Q: How can a binder cover exposed leucines while also satisfying the charges and backbone groups beside them? That is the problem at this site on a phage protein, and the binder is a nanobody.

Target: MRNAKEELLLALKNTNSEVKCIKIEFGYYGDKKVWVLPLGYTEEDIGDFLNNLDFEYDSGYGGQLLYGNVWFADGTWLERGEYDGAEWWEYKATPAIPEECRTINGEVDNTLRLN

Starting nanobody: QVQLVESGGGLVQPGGSLRLSCAASGFSVSTNPLYDMGWFRQAPGQGLEAVAAIDGVFGDTYYADSVKGRFTISRDNSKNTLYLQMNSLRAEDTAVYYCAARDYLKPRGRGGFNYWGQGTLVTVSS

Here is the predicted structure of the unmutated complex.
């Protein structure tokens, strides 16, 4: 059993980015709850959002129950990972284009960059 | 507009006690667990040292080895205030003491914390 609020807060402790907004969905087909921390959120919005997440759920048995994203101001994000009935938060960023993809006329062109 | 204001510093004899206070504004310590709070200190000619912290999510406390058993961190949620009770003070405790807060919705700042008070001087002298 996990607390959904505590799980999210622990994931945020492990990041170093400004949170822009959050969307969380919880539950089974036809019975899902949705909570949002909106763009431009206030302290009251934070309190209400976290209070809604203060519940226990079975994160290691059965299908995935918790869905959502955390969007960061730098364009990175958190999303939900799942494997074999376990679920967790994963940090994601757009992968850098590898050097091999920057070959022009048989030579590497180092003038192309993405963040 | 988070603000942290320390008070309670001063001159004290070795073996004495002192209680530091940190008044927080711009957030509520009782309704927003996204803020860890702590005390840091800086002695003359030394780097910044973490003294004690309290975790916003679980309320767990952490202490530097040099202060364990002598210092106690606590908070009063009704007053939005963090405290550091310092007992059995020693000359090496002489430093400027800073209150700090970590906002988990923001990038880390100095020492891993985002907001800092102005500091309060504690002098332990015989």
């Amino acid at each position: 059993m996990r607390n959904a609020k505590e799980e999210l807060l622990l994931a945020l402790k492990n990041t170093n980015s400004e949170v822009k907004c959050i969307k969380i969905e919880f539950g089974y087909y036809g019975d899902k709850k949705v909570w949002v921390l909106p763009l431009g959120y206030t302290e009251e919005d934070i309190g209400d959002f976290l209070n809604n997440l203060d519940f226990e759920y079975d994160s290691g048995y059965g299908g995935q129950l918790l869905y959502g994203n955390v969007w960061f101001a730098d364009g990175t994000w958190l999303e939900r990972g799942e494997y074999d009935g376990a679920e967790w938060w994963e940090y994601k960023a757009t992968p850098a284009i590898p050097e091999e993809c920057r070959t022009i006329n048989g030579e590497v062109d180092n003038t192309l960059r993405l963040n | 507009q988070v603000q942290l204001v320390e008070s309670g510093g001063g001159l004290v004899q070795p073996g004495g006690s002192l209680r530091l206070s940190c008044a927080a504004s711009g957030f509520s310590v009782s309704t927003n667990p996204l803020y860890d709070m702590g005390w840091f200190r800086q002695a003359p000619g030394q780097g910044l040292e973490a003294v004690a912290a309290i975790d916003g999510v679980f309320g767990d406390t952490y202490y530097a080895d040099s202060v364990k058993g002598r210092f106690t961190i606590s908070r009063d949620n009704s007053k939005n205030t963090l405290y550091l009770q310092m007992n059995s003070l020693r000359a090496e405790d002489t430093a400027v003491y800073y209150c700090a807060a970590r906002d988990y919705l923001k990038p880390r700042g100095r020492g891993g914390f985002n907001y800092w008070g102005q500091g309060t001087l504690v002098t332990v002298s015989s």

A: The site combines helical surface with neighbouring loops. All structures and outcomes here are computed, with no measured affinity behind them. Numbering is sequential along each chain, not an antibody scheme.

Q: In the binder's CDR3, P107 rests on target S17 and E18, while R108 hydrogen-bonds to target N16 and the backbone of K13 and T15. Would P107R+R108G be a gain or a loss?

A: A predicted loss, with no reliably placed complex. Removing proline and adding glycine may loosen the loop, but their effects cannot be separated here.

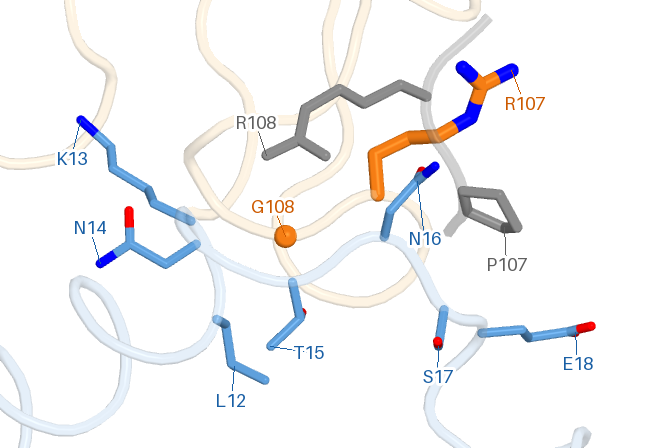
P107R+R108G laid onto the earlier pose near target K13 to E18, with old side chains gray, new ones orange and target residues blue. These views use one predicted model apiece and draw its polar contacts as dashes; some don't hold up in repeat predictions, and the text doesn't count them.

Q: Binder V57, in CDR2, touches target L9, and binder K106 forms a salt bridge with target E18. Would V57F+K106L bind better or worse than the start?

A: Far worse, the predictions say. The pose is uncertain, so crowding by the ring and loss of the charge pair are only possibilities.

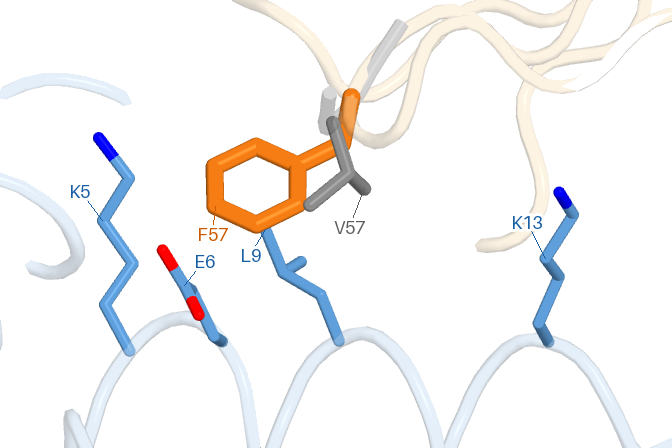
V57F beside target K5, E6, L9 and K13.

Q: Binder D55 pairs with target K13. Binder L105 lies against target V19, Y41 and I46, and bonds backbone to backbone with V19. Does D55P+V57I+L105Y weaken or strengthen the association?

A: It is predicted to weaken it, leaving no dependable pose. The missing carboxylate or the bulkier tyrosine could be responsible.

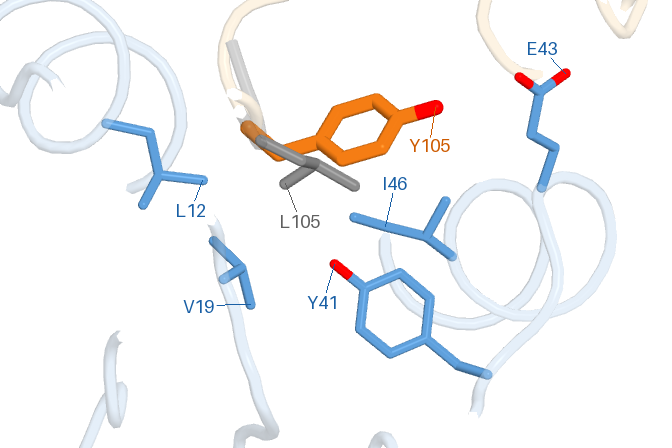
L105Y among target L12, V19, Y41 and I46.

Q: What is the net effect of R108N, which shortens the side chain reaching the target's K13 and T15 backbone?

A: Essentially none is predicted, so the start stays. Those bonds go, but N108 keeps its backbone bond to target N16. Binder R102 now bonds to the K13 backbone and binder V57 reaches target L10, which may compensate.

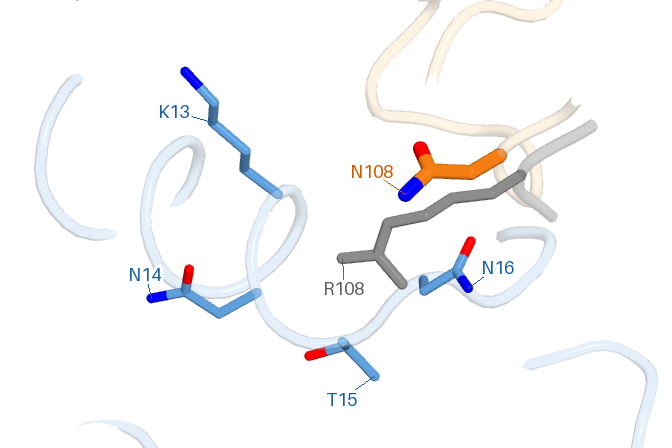
R108N near target K13, T15 and N16.

Q: Binder R102 only grazes target L12, K13 and T15. True or false: R102Q+L105Y+P107T, which also alters the contacts at target S17 to V19, strengthens binding.

A: False; predicted binding gets far weaker. No clear pose emerges to show which CDR3 mutation matters.

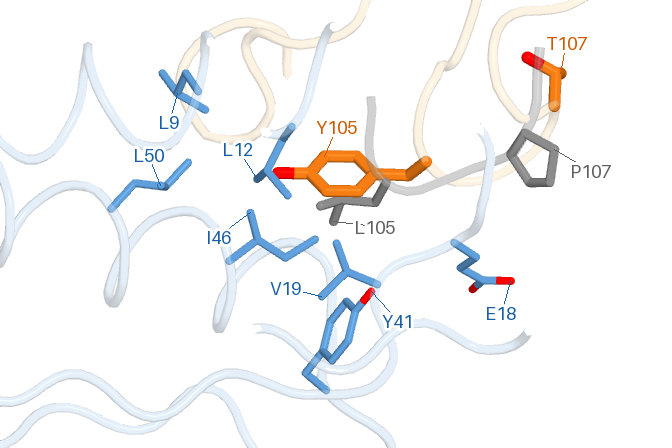
L105Y+P107T near target E18, V19, Y41 and I46.

Q: Is P107R alone, replacing the ring against target S17 and E18, an improvement or a regression?

A: A predicted regression, with the geometry unresolved. Arginine might seem suited to E18, but proline's shape and backbone restraint probably matter more.

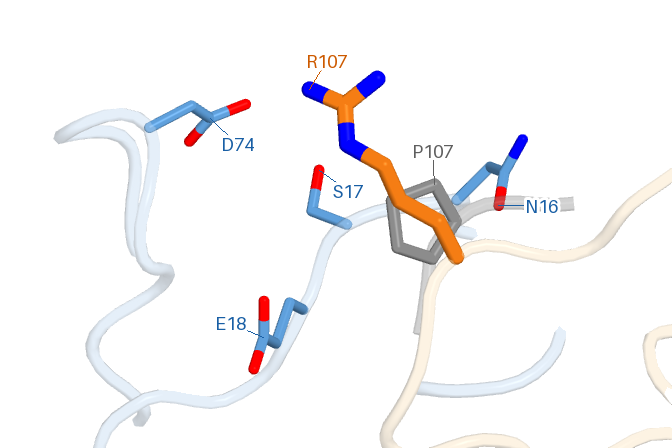
P107R beside target N16, S17, E18 and D74.

Q: Would L105Y+P107T, changing the contacts with target S17 to V19, Y41 and I46 but keeping binder R102, be a gain or a loss?

A: A large computed loss, so the drop does not require R102Q. No pose is trustworthy, though tyrosine may fit poorly and threonine may relax the loop.

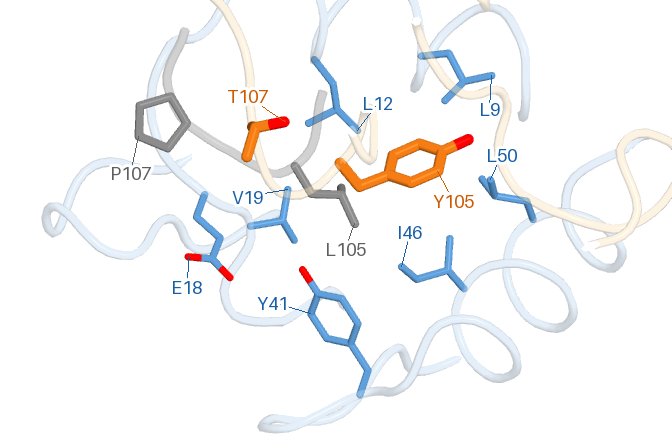
L105Y+P107T with target L12, E18, V19 and Y41.

Q: Would P107I, a hydrophobic replacement facing target S17 and E18, bind better or worse?

A: Far worse in the predictions, with no settled arrangement. Since arginine also loses, this position seems to need proline's geometry.

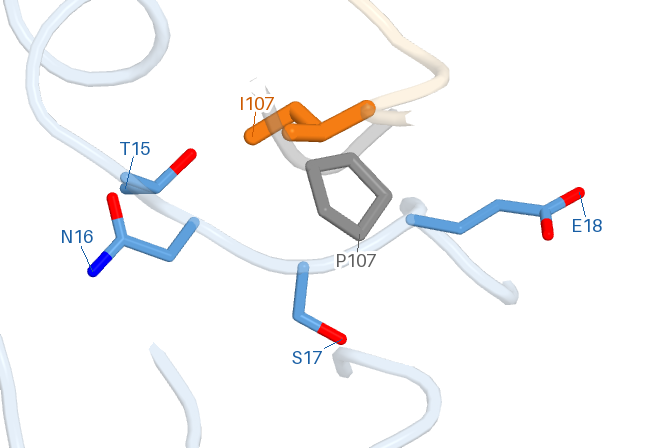
P107I near target T15 to E18.

Q: Does R108L, removing the side-chain hydrogen bonds to target K13 and T15, weaken or strengthen the association?

A: The modelled association weakens, and its pose is unclear. Asparagine is tolerated without those bonds, so the trouble may be greasy bulk beside a polar loop.

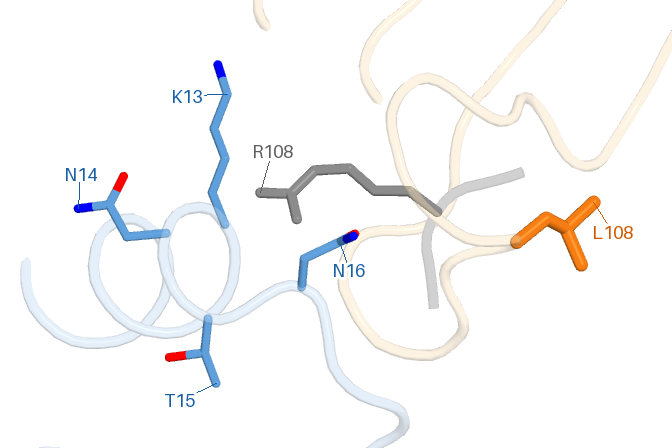
R108L beside target K13 to N16.

Q: Binder F27, in CDR1, brushes target E43. What is the net effect of F27N+R108A, which also removes arginine's reach to the target backbone?

A: A predicted net gain, making this the best design so far. N27 has no steady contact, A108 keeps the backbone bond to target N16, and binder R102 also bonds to N16. Binder P33, Y35 and K106 lose their contacts with target L9, E43 and E18, respectively. The contacts do not explain the gain, and neither mutation can take sole credit.

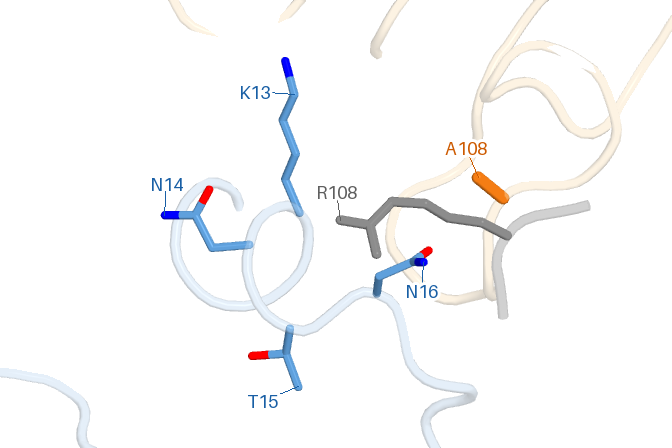
R108A beside target K13 to N16.

Q: In that design, binder Y104 lies on target L9 and K13, and L105 on target V19, Y41 and I46. True or false: adding Y104H+L105G strengthens binding.

A: False; binding is expected to be far weaker. There is no convincing pose, but stripping away nonpolar surface is a likely cause.

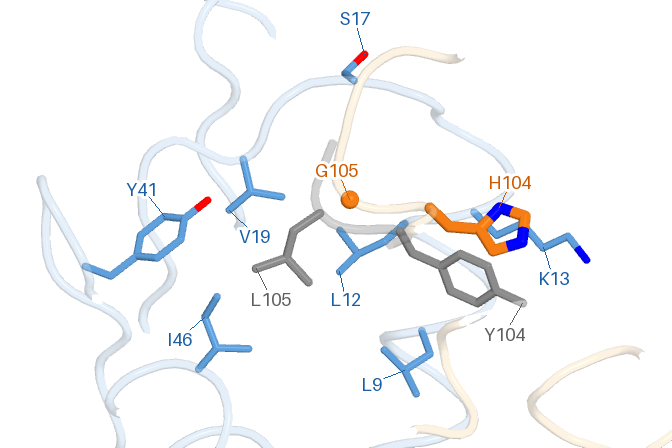
Y104H+L105G laid onto the earlier pose near target L9, K13, V19 and Y41.

Q: Binder N32, in CDR1, has no stable target contact. Is N32D an improvement or a regression over the best design so far?

A: Neither; it is predicted to perform on par and is not kept. D32 only skims target K5, L50 and N51, probably too loosely for its charge to help.

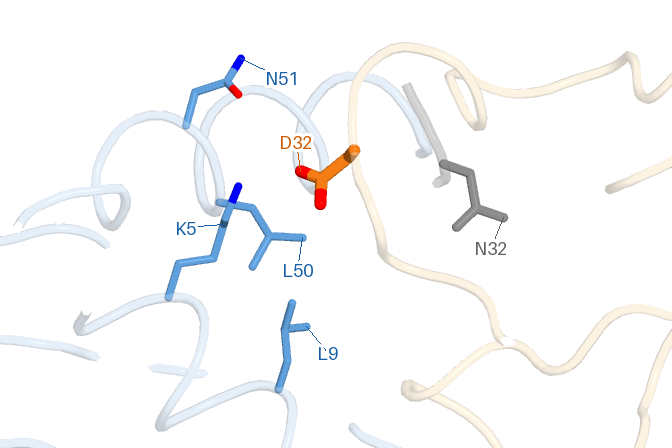
N32D near target K5, L50 and N51, with the old binder laid onto the new pose.

Q: Binder Y35 now lacks a steady partner, V57 touches target E6, and A108 bonds to target N16. Would Y35L+V57Y+A108T be a gain or a loss?

A: A large predicted loss, without a reliable structure. Both candidates with an aromatic residue at 57 fare badly, hinting at limited room, though neither isolates that mutation.

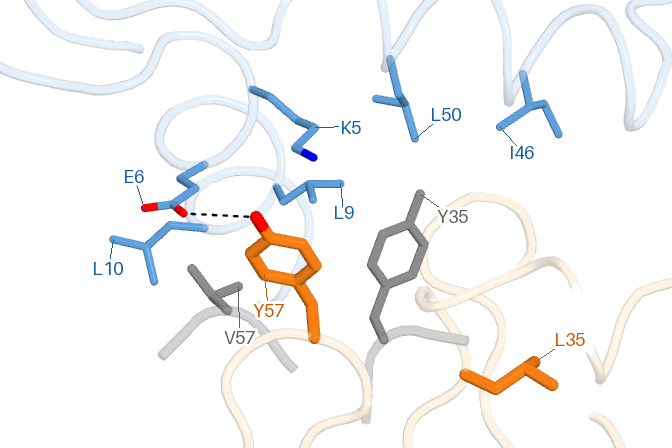
Y35L+V57Y near target E6, L9, L10 and I46.

Q: Would Y104E+L105V, changing the residues that cover target L9, K13, V19, Y41 and I46, bind better or worse?

A: Far worse, by prediction, and the placement is uncertain. Glutamate could in principle pair with K13, but it and the shorter valine probably sacrifice too much packing.

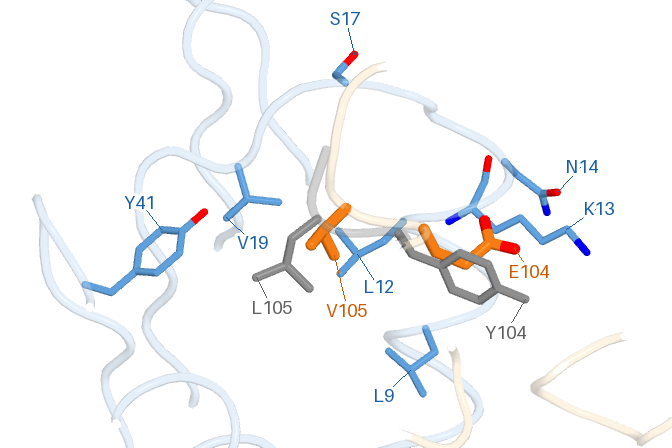
Y104E+L105V laid onto the earlier pose near target L9, K13, V19 and Y41.

Q: Does V57I, enlarging the residue against target E6, weaken or strengthen the association?

A: It strengthens the modelled association and joins the best design so far. I57 spans target E6, L9 and L10, so its extra carbon likely fills space along the helix.

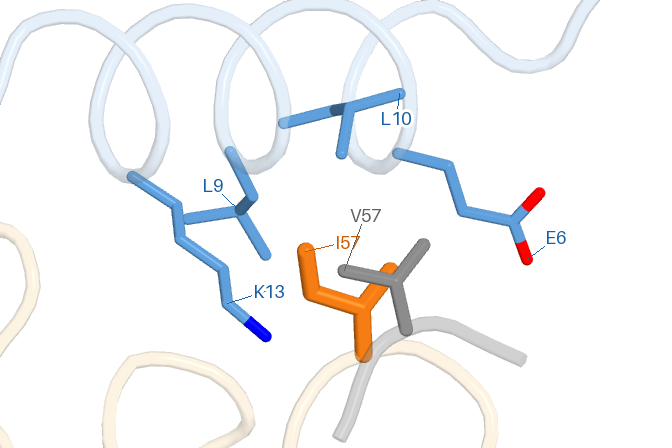
V57I against target E6, L9 and L10.

Q: Binder P33 now touches target L9, L34 touches target L9, I46 and L50, and A108 bonds to target N16. What is the net effect of P33A+L34A+A108R?

A: A computed net gain, and all are carried forward. The alanines make only glancing contact, while R108 bonds to the target's K13 backbone and rests on N16, keeping its bond there. Binder F58, R102 and L105 gain packing on target L10, K13 and L12, respectively, though R102 loses its N16 bond. A trimmer CDR1 may let the other loops settle, or arginine may help directly.

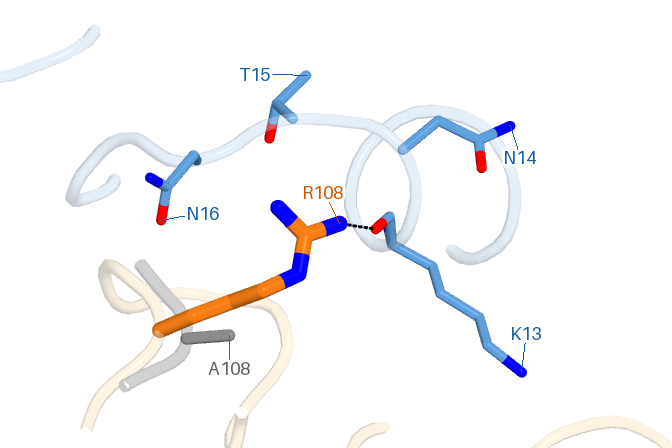
A108R beside target K13 to N16.

Q: True or false: D55M, replacing CDR2's salt bridge partner for target K13, strengthens binding.

A: False; predicted binding is far weaker. M55 scarcely reaches K13, suggesting that the charge pair is an anchor that a neutral side chain cannot replace.

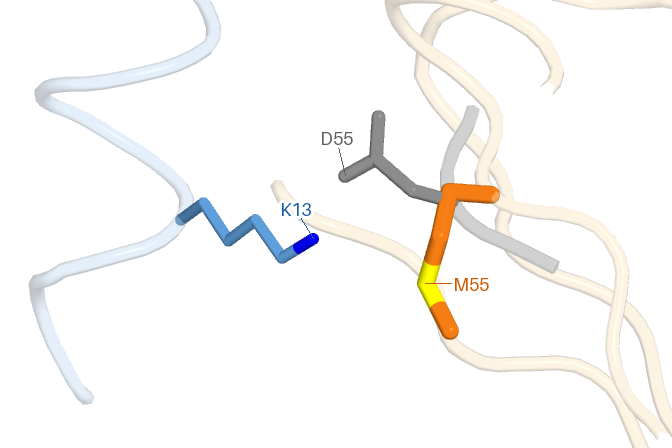
D55M beside target K13.

Q: Which design ranks best overall?

A: The one with F27N+P33A+L34A+V57I, predicted to bind far better than the start: QVQLVESGGGLVQPGGSLRLSCAASGNSVSTNAAYDMGWFRQAPGQGLEAVAAIDGIFGDTYYADSVKGRFTISRDNSKNTLYLQMNSLRAEDTAVYYCAARDYLKPRGRGGFNYWGQGTLVTVSS

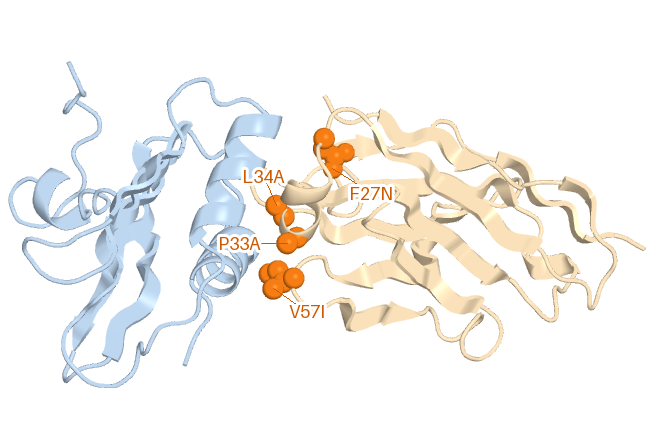
The final complex, with the target pale blue, the binder pale orange and side chains that differ from the start as orange spheres.

Q: What does this target want from a binder?

A: The predictions favor surrounding target K13 with binder carboxylates at D36 and D55 and the ring of Y104. They favor aliphatic side chains of the right size: binder I57 on the helix bearing target L9 and L10, and binder L105 against target L12, V19, Y41 and I46, with its backbone bonded to V19. The evidence for Y104 and L105 comes from combined mutations, and that for D36 from contacts alone.

Along the target's N16 to E18 loop, they favor proline at binder 107, beside K106 paired with target E18. Binder 108 is more permissive, accommodating arginine, asparagine or, alongside F27N, alanine. The predictions argue against removing the charge at 55, replacing P107 or putting leucine at 108 and, less certainly, against aromatic rings at 57 or 105.